A nanobody against a VapC family toxin

A tryptophan at the end of a helix is the landmark of this site on a type II toxin-antitoxin system VapC family toxin from Gemmatimonadota. Beside it lie a short loop and a second helix carrying two valines. The binder is a nanobody (VHH) of 119 residues, numbered sequentially rather than by an antibody scheme. Every structure and every effect on binding here comes from computation, not experiment.

Target: MRLLLDTPVALWWDEGAPLAQPAVDAIVGADQVFVSAVSAWELEAKAAAGRVRSKRTLADVIRDGGFEELPLTVAHCRQLASLPRQHRDPFDRLLIAQAMAEDLMLVTRNAVLSAYRVRTVWA

Starting nanobody: QVKLQESGGGLVQPGESLTLSCAVSVRGFIFDILGWYRQAPGKQREMVASISTDGSTNYLDSVKGRFTVSRDNTKNTVKLQMNSLKPEDTAIYYCNAELLRPTWSVDYWGQGTQVTVSS

In silico complex, binder last:
Amino acid sequence: MRLLLDTPVALWWDEGAPLAQPAVDAIVGADQVFVSAVSAWELEAKAAAGRVRSKRTLADVIRDGGFEELPLTVAHCRQLASLPRQHRDPFDRLLIAQAMAEDLMLVTRNAVLSAYRVRTVWA
Amino acid sequence: QVKLQESGGGLVQPGESLTLSCAVSVRGFIFDILGWYRQAPGKQREMVASISTDGSTNYLDSVKGRFTVSRDNTKNTVKLQMNSLKPEDTAIYYCNAELLRPTWSVDYWGQGTQVTVSS
């Protein structure tokens, strides 16, 4: 099983915040767990707007969780064109596009994302 | 999947030694506590030895000085050196790996390996 964590899940894992048991078991037992460069962009954008503050870097989160960085590629961006435009958050849309393009299961607590053609694990 | 594979069990005479080993198969993940538990027929499972990532250990009182637990974080393995074995040490020995977080914990178990000390 190969996973992609959405941005808040990566942070919740790192700080030991509450997670659903299936998400904990999936993350621990997965063959690969990715955290996207899109999540780094989201955190920088939200920090600049004063909406999120963290003393740990996403690189720290990736290293300490045994995760792998997933870079954003042109192919991932092309996959974006196949998504309905119902969801406004560009970071979520890119994460979904990456999960579809790379055949990853998305770990999320956002029920709106389950409406897309991507497999999900509830966090 | 998290896989814990025990090895090193067997039949021995009193006073002999065995080394149990457990390989924890996960992607580069290091568990906070690795340990050994045992269960004799008709008895409850009991902790025998545990070891944290920093090398801190805990032992069941009846095995202190005879058993030594160690771990290799680069190989994600835990070992139990069992010296001066007694018939009362006869049990199925289980490897356990635990991840601790402020608001939750999870642990995983091996299948067990039989240790029999003849009388």

In the starting model, the binder's F29, L99 and W104 rest against that tryptophan, target W13, while its V2, F31 and Y108 gather around target V28. CDR3 follows the target's G16 to P18 loop, and R27 in CDR1 hydrogen-bonds to the target backbone. Each mutant is made from the parent, the best design so far.

With R27K/R101L/T103S, the predicted association with the target deteriorates sharply. In the parent, R27 bonds to the backbone of target I27 and V28, R101 lies against target G16, and T103 bonds to G16 and touches P18. The mutant has no reliable pose, so the loss cannot be traced to one change.

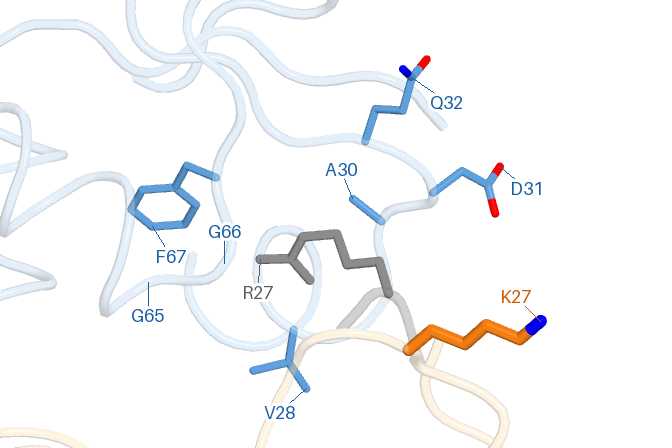
R27K laid onto the parent's pose near target V28, A30 and G66, with the old side chain gray, the new one orange and target residues blue. The close-ups each come from a single predicted structure, whose polar contacts are dashed; the text goes by what most predictions agree on, which may be fewer bonds.

The W104Q/S105A variant looks like a better binder than the parent in the model. W104 lay against target W13 and V24 and bonded to the backbone of A17; Q104 bonds to the backbone of target L19 instead. Position 105 makes no lasting contact either way. Binder R101 picks up the bond to A17, while binder Q1 loses its bond to target G29. A slimmer, polar residue may let CDR3 settle better along the loop. This becomes the parent.

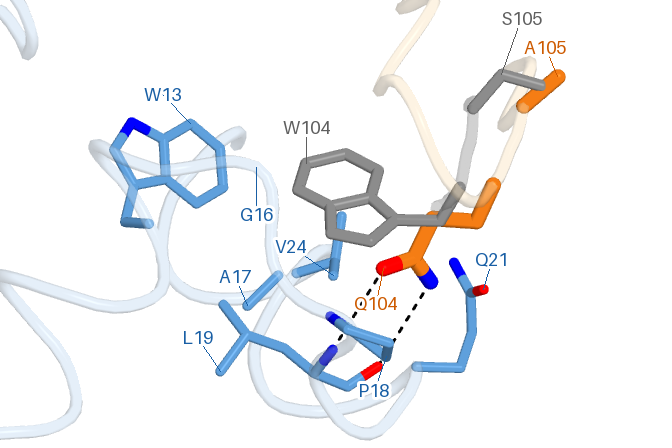
W104Q/S105A beside target W13, A17, L19 and V24.

Predicted binding under R101F/T103Y is severely impaired. R101 was lying against target W13 and G16 and bonding to A17, and T103 was bonding to G16. No dependable pose emerges, but phenylalanine has no side-chain donor to replace the arginine's, which may contribute.

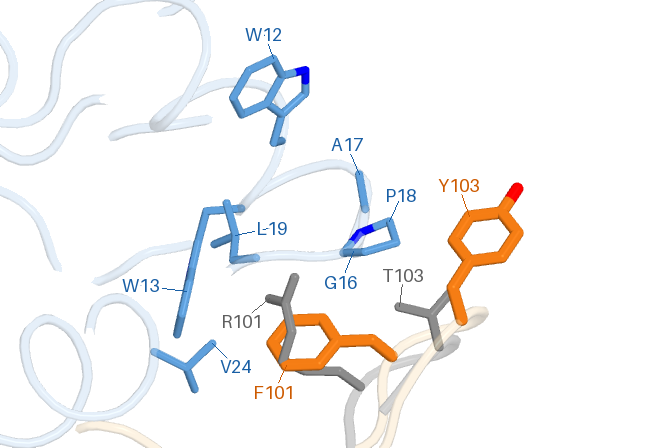
R101F/T103Y with target W13, G16, A17 and P18.

Binding after L99W/T103Y is computed to be much weaker. This time R101 stays, and the changes remove the leucine touching target W13 and the threonine beside G16 and P18. The model cannot place the mutant with any certainty, and either change could be responsible.

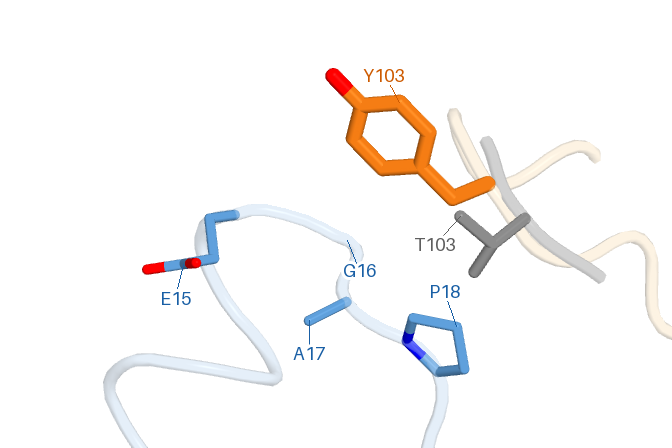
T103Y next to target G16, A17 and P18.

If L99W/R101F is tested, it is expected to come out far behind the parent. Both original side chains touch target W13. Two rigid aromatics might crowd that tryptophan, though there is no trustworthy pose to show it.

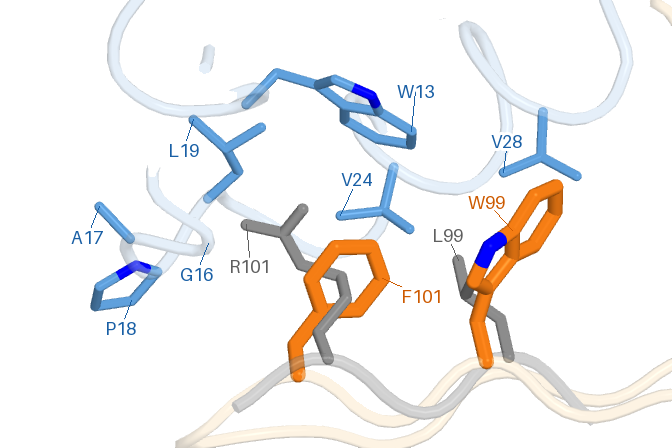
L99W/R101F around target W13, G16 and V24.

Here's what R101Q/V106W does in the model: it lowers affinity greatly. Glutamine can still donate hydrogen bonds, but lacks the reach and charge with which R101 meets the target loop. Tryptophan adds much bulk where V106 sat against target Q21 and V24. The complex is too uncertain to separate these effects.

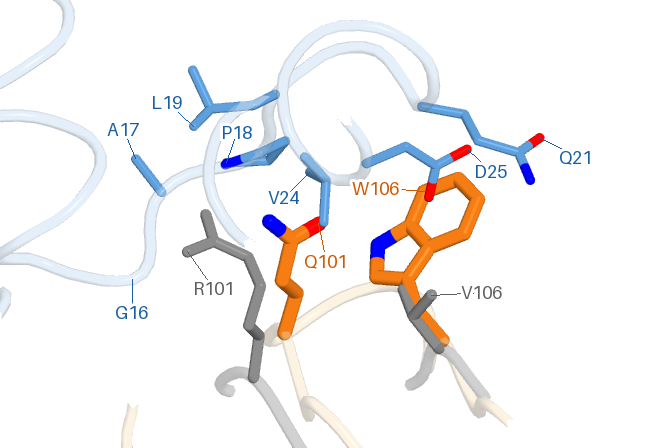
R101Q/V106W near target A17, Q21 and V24.

With R27H/F31H/P102F, the modelled association seems to deteriorate badly. In this parent, R27 bonds to the backbone of target I27 and G66, F31 covers target V28, and P102 touches target G16. Histidine is a more polar partner for a valine than phenylalanine is, but without a credible pose that explanation is a guess.

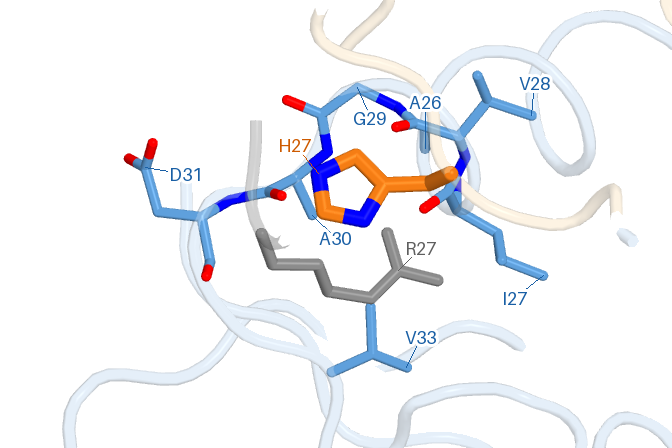
R27H laid onto the parent's pose near target I27, V28 and V33.

The R27M/P102T/Y108Q variant is predicted to be a far worse binder than the parent. Methionine cannot make the side-chain hydrogen bonds of R27, and threonine loosens the backbone at 102. Y108 bonded to target D25 while covering V28, a double job that probably suits a ring with a hydroxyl better than glutamine. The mutant finds no convincing placement.

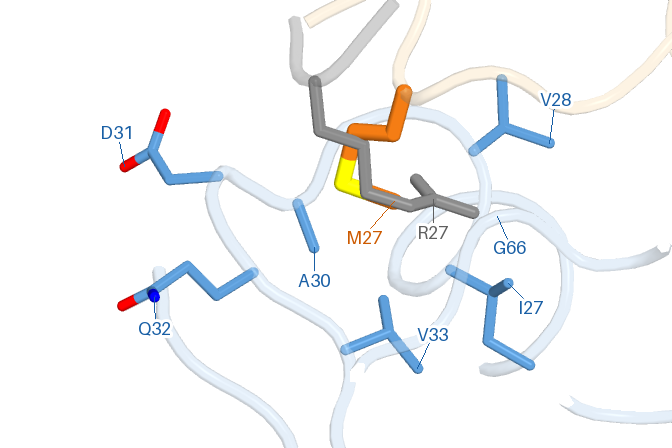
R27M beside target I27, V28, V33 and G66.

Binding under R27K/F31I/Y108D is heavily impaired in the calculation. Two aromatic rings leave target V28, and an aspartate replaces the tyrosine bonded to target D25, where like charges could repel. Lysine keeps the charge at 27 but not arginine's spread of donors. Again, no pose is firm enough to interpret.

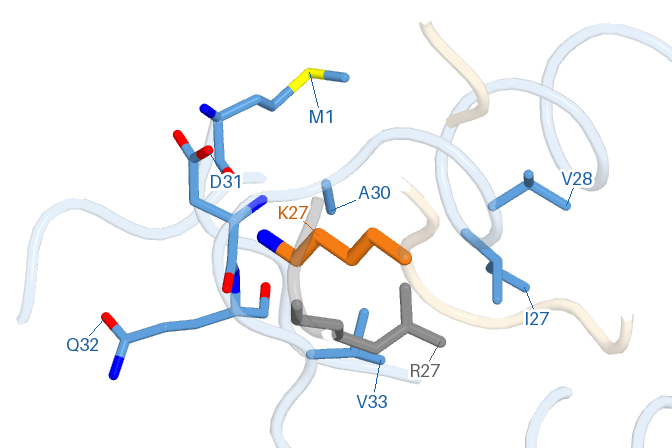
R27K laid onto the parent's pose near target I27, D31 and V33.

Predicted binding after V26I/R27S/R101G is far weaker. V26, which touches target G29, grows only slightly, but both arginines that bond to the target backbone are cut short. Losing an anchor in CDR1 and another in CDR3 could explain why the binder's position becomes uncertain.

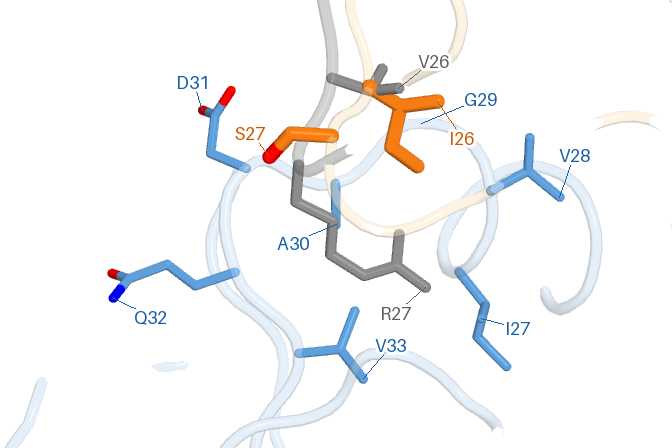
V26I/R27S laid onto the parent's pose near target I27, V28 and G29.

If D32F/P102K/T103Y is tested, it should come out ahead of the parent, by this prediction. D32 had no persistent contact, whereas F32 lies against target V28, a sensible partner for a nonpolar ring. K102 only grazes target E15 and G16, where the proline rested on G16. Y103 lies along target G16 and P18, bonding backbone to backbone with G16. Binder Q1 regains its bond to target G29, and binder V26 and R27 engage V28, while binder F29 lets go of W13 and V28.

All three changes are carried forward. Tyrosine is evidently acceptable at 103 here, which casts suspicion on its earlier companions, R101F and L99W.

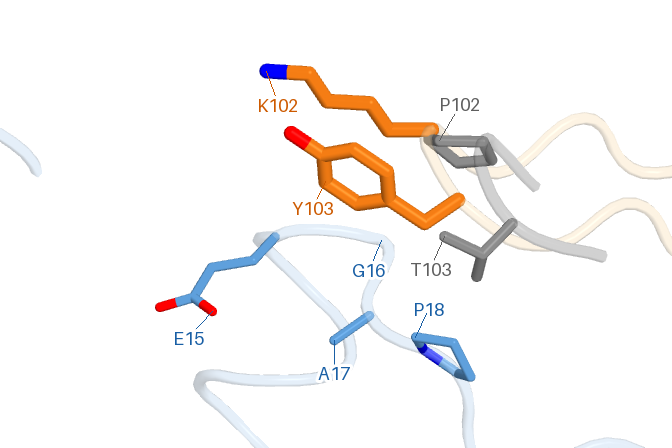
P102K/T103Y along target E15, G16 and P18.

Here's the predicted effect of T53G/L99W/R101F: it lowers affinity steeply. T53, in CDR2, has no regular contact to lose. R101, however, now bonds to the backbone of target W12, W13 and A17, and shares the W13 surface with L99. As before, this pair of aromatics comes with no reliable pose.

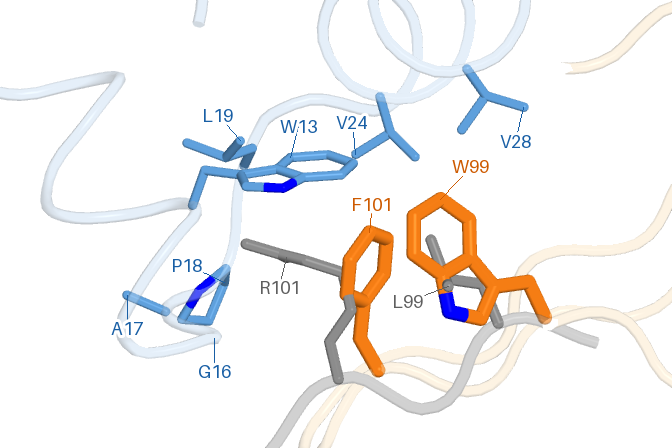
L99W/R101F near target W13, A17 and L19.

With R27S/L99F/Y108S, the computed association deteriorates markedly. R27 was bonding to the backbone of target I27, G65 and G66, and Y108 was bridging target D25 and V28; serine is probably too short for either job. Phenylalanine also enlarges the leucine against target W13. The binder cannot be placed well enough to apportion the loss.

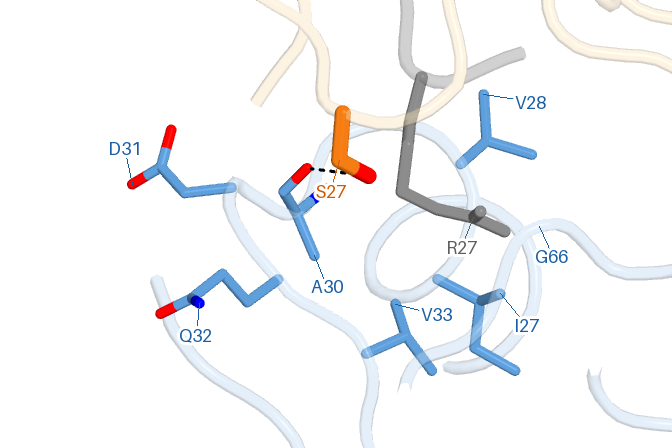
R27S beside target I27, V28, V33 and G66.

The F31Y/L99Q/Y108V variant looks, as modelled, like a much worse binder than the parent. F31 only brushes target D64 at this stage. Glutamine puts a polar group where L99 met target W13, and valine cannot make the bond from Y108 to target D25. These last two seem the likelier causes, though the pose is unresolved.

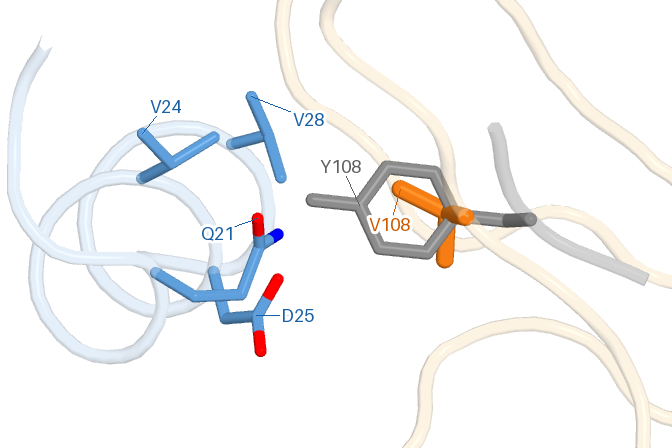
Y108V near target V24, D25 and V28.

Predicted binding under R27N/L100R/K102R is improved. N27 gives up the arginine's reach to target G65, G66, V33 and F67, but keeps the bonds to I27 and V28 and adds one to the backbone of A30. Its compact amide may suit these nearby backbone groups, so neither length nor charge seems essential at 27. Binder G28 now bonds to target G65, binder I30 meets D64, and binder F31 reaches W13.

In CDR3, R102 lies on target A17 and P18 and takes over the backbone bond to G16 from binder Y103, while binder V106 leaves target V24. Position 100 makes no consistent contact before or after. The three changes share the credit and pass into the new parent.

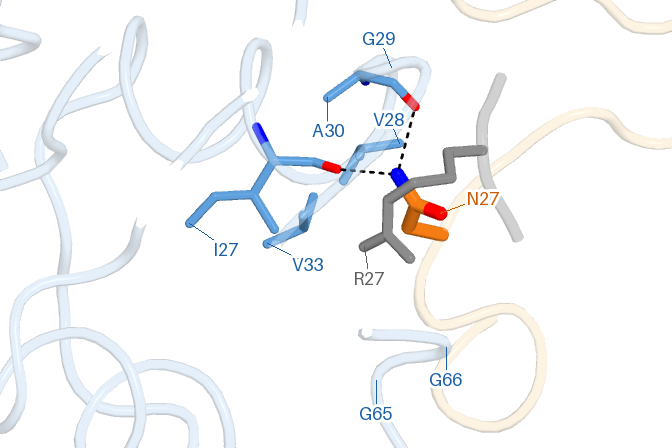
R27N among target I27, V28, A30 and G65.

Binding after I30R/L99W is predicted to be much weaker. This mutant does have an interpretable pose. R30 keeps the isoleucine's contact with target D64, bonds to its backbone and forms a salt bridge with target D14, but also approaches the like charge of target R56. W99 touches target V24 as well as W13. Meanwhile, binder G28 loses its bond to G65, F31 leaves D64, and R101 no longer lies against W13. The new contacts may come at the expense of better ones, with tryptophan perhaps displacing R101. The parent stays.

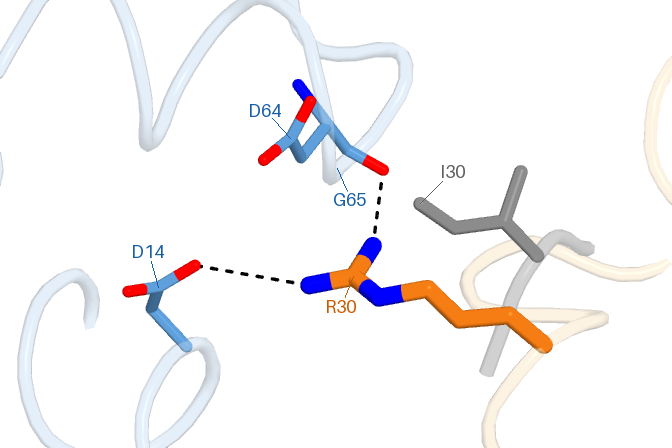
I30R near target D14, D64 and G65.

The best design overall carries R27N/D32F/L100R/P102R/T103Y/W104Q/S105A. It is predicted to bind far better than the starting nanobody, and its interface is modelled with confidence.

Best design: QVKLQESGGGLVQPGESLTLSCAVSVNGFIFFILGWYRQAPGKQREMVASISTDGSTNYLDSVKGRFTVSRDNTKNTVKLQMNSLKPEDTAIYYCNAELRRRYQAVDYWGQGTQVTVSS

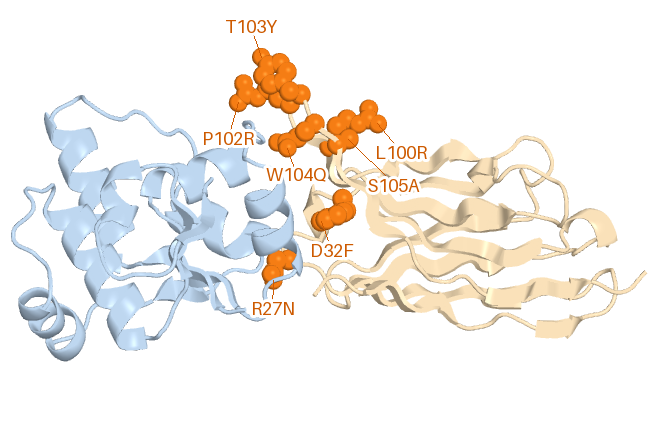
The whole final complex, with the target pale blue, the binder pale orange and side chains that differ from the start as orange spheres.

For this target, the predictions favor nonpolar cover over W13 and V28, surrounded by hydrogen bonds to exposed backbone. Target W13 takes the binder's L99, F31 and R101, with that arginine also bonding to the backbone of W12, W13 and A17. Target V28 takes the binder's V2, V26, F32 and Y108, whose hydroxyl reaches target D25. Along the target's G16 to L19 loop, the preferred binder residues are arginine at 102, tyrosine at 103 and glutamine at 104. In CDR1, a small amide at 27 and glycine at 28 meet the target backbone, with isoleucine at 30 against target D64.

The predictions argue against replacing binder R101 or Y108, putting an aromatic or polar residue at 99, or bringing a positive charge near target R56. Every mutant combined several changes, so these are patterns across the series rather than isolated effects.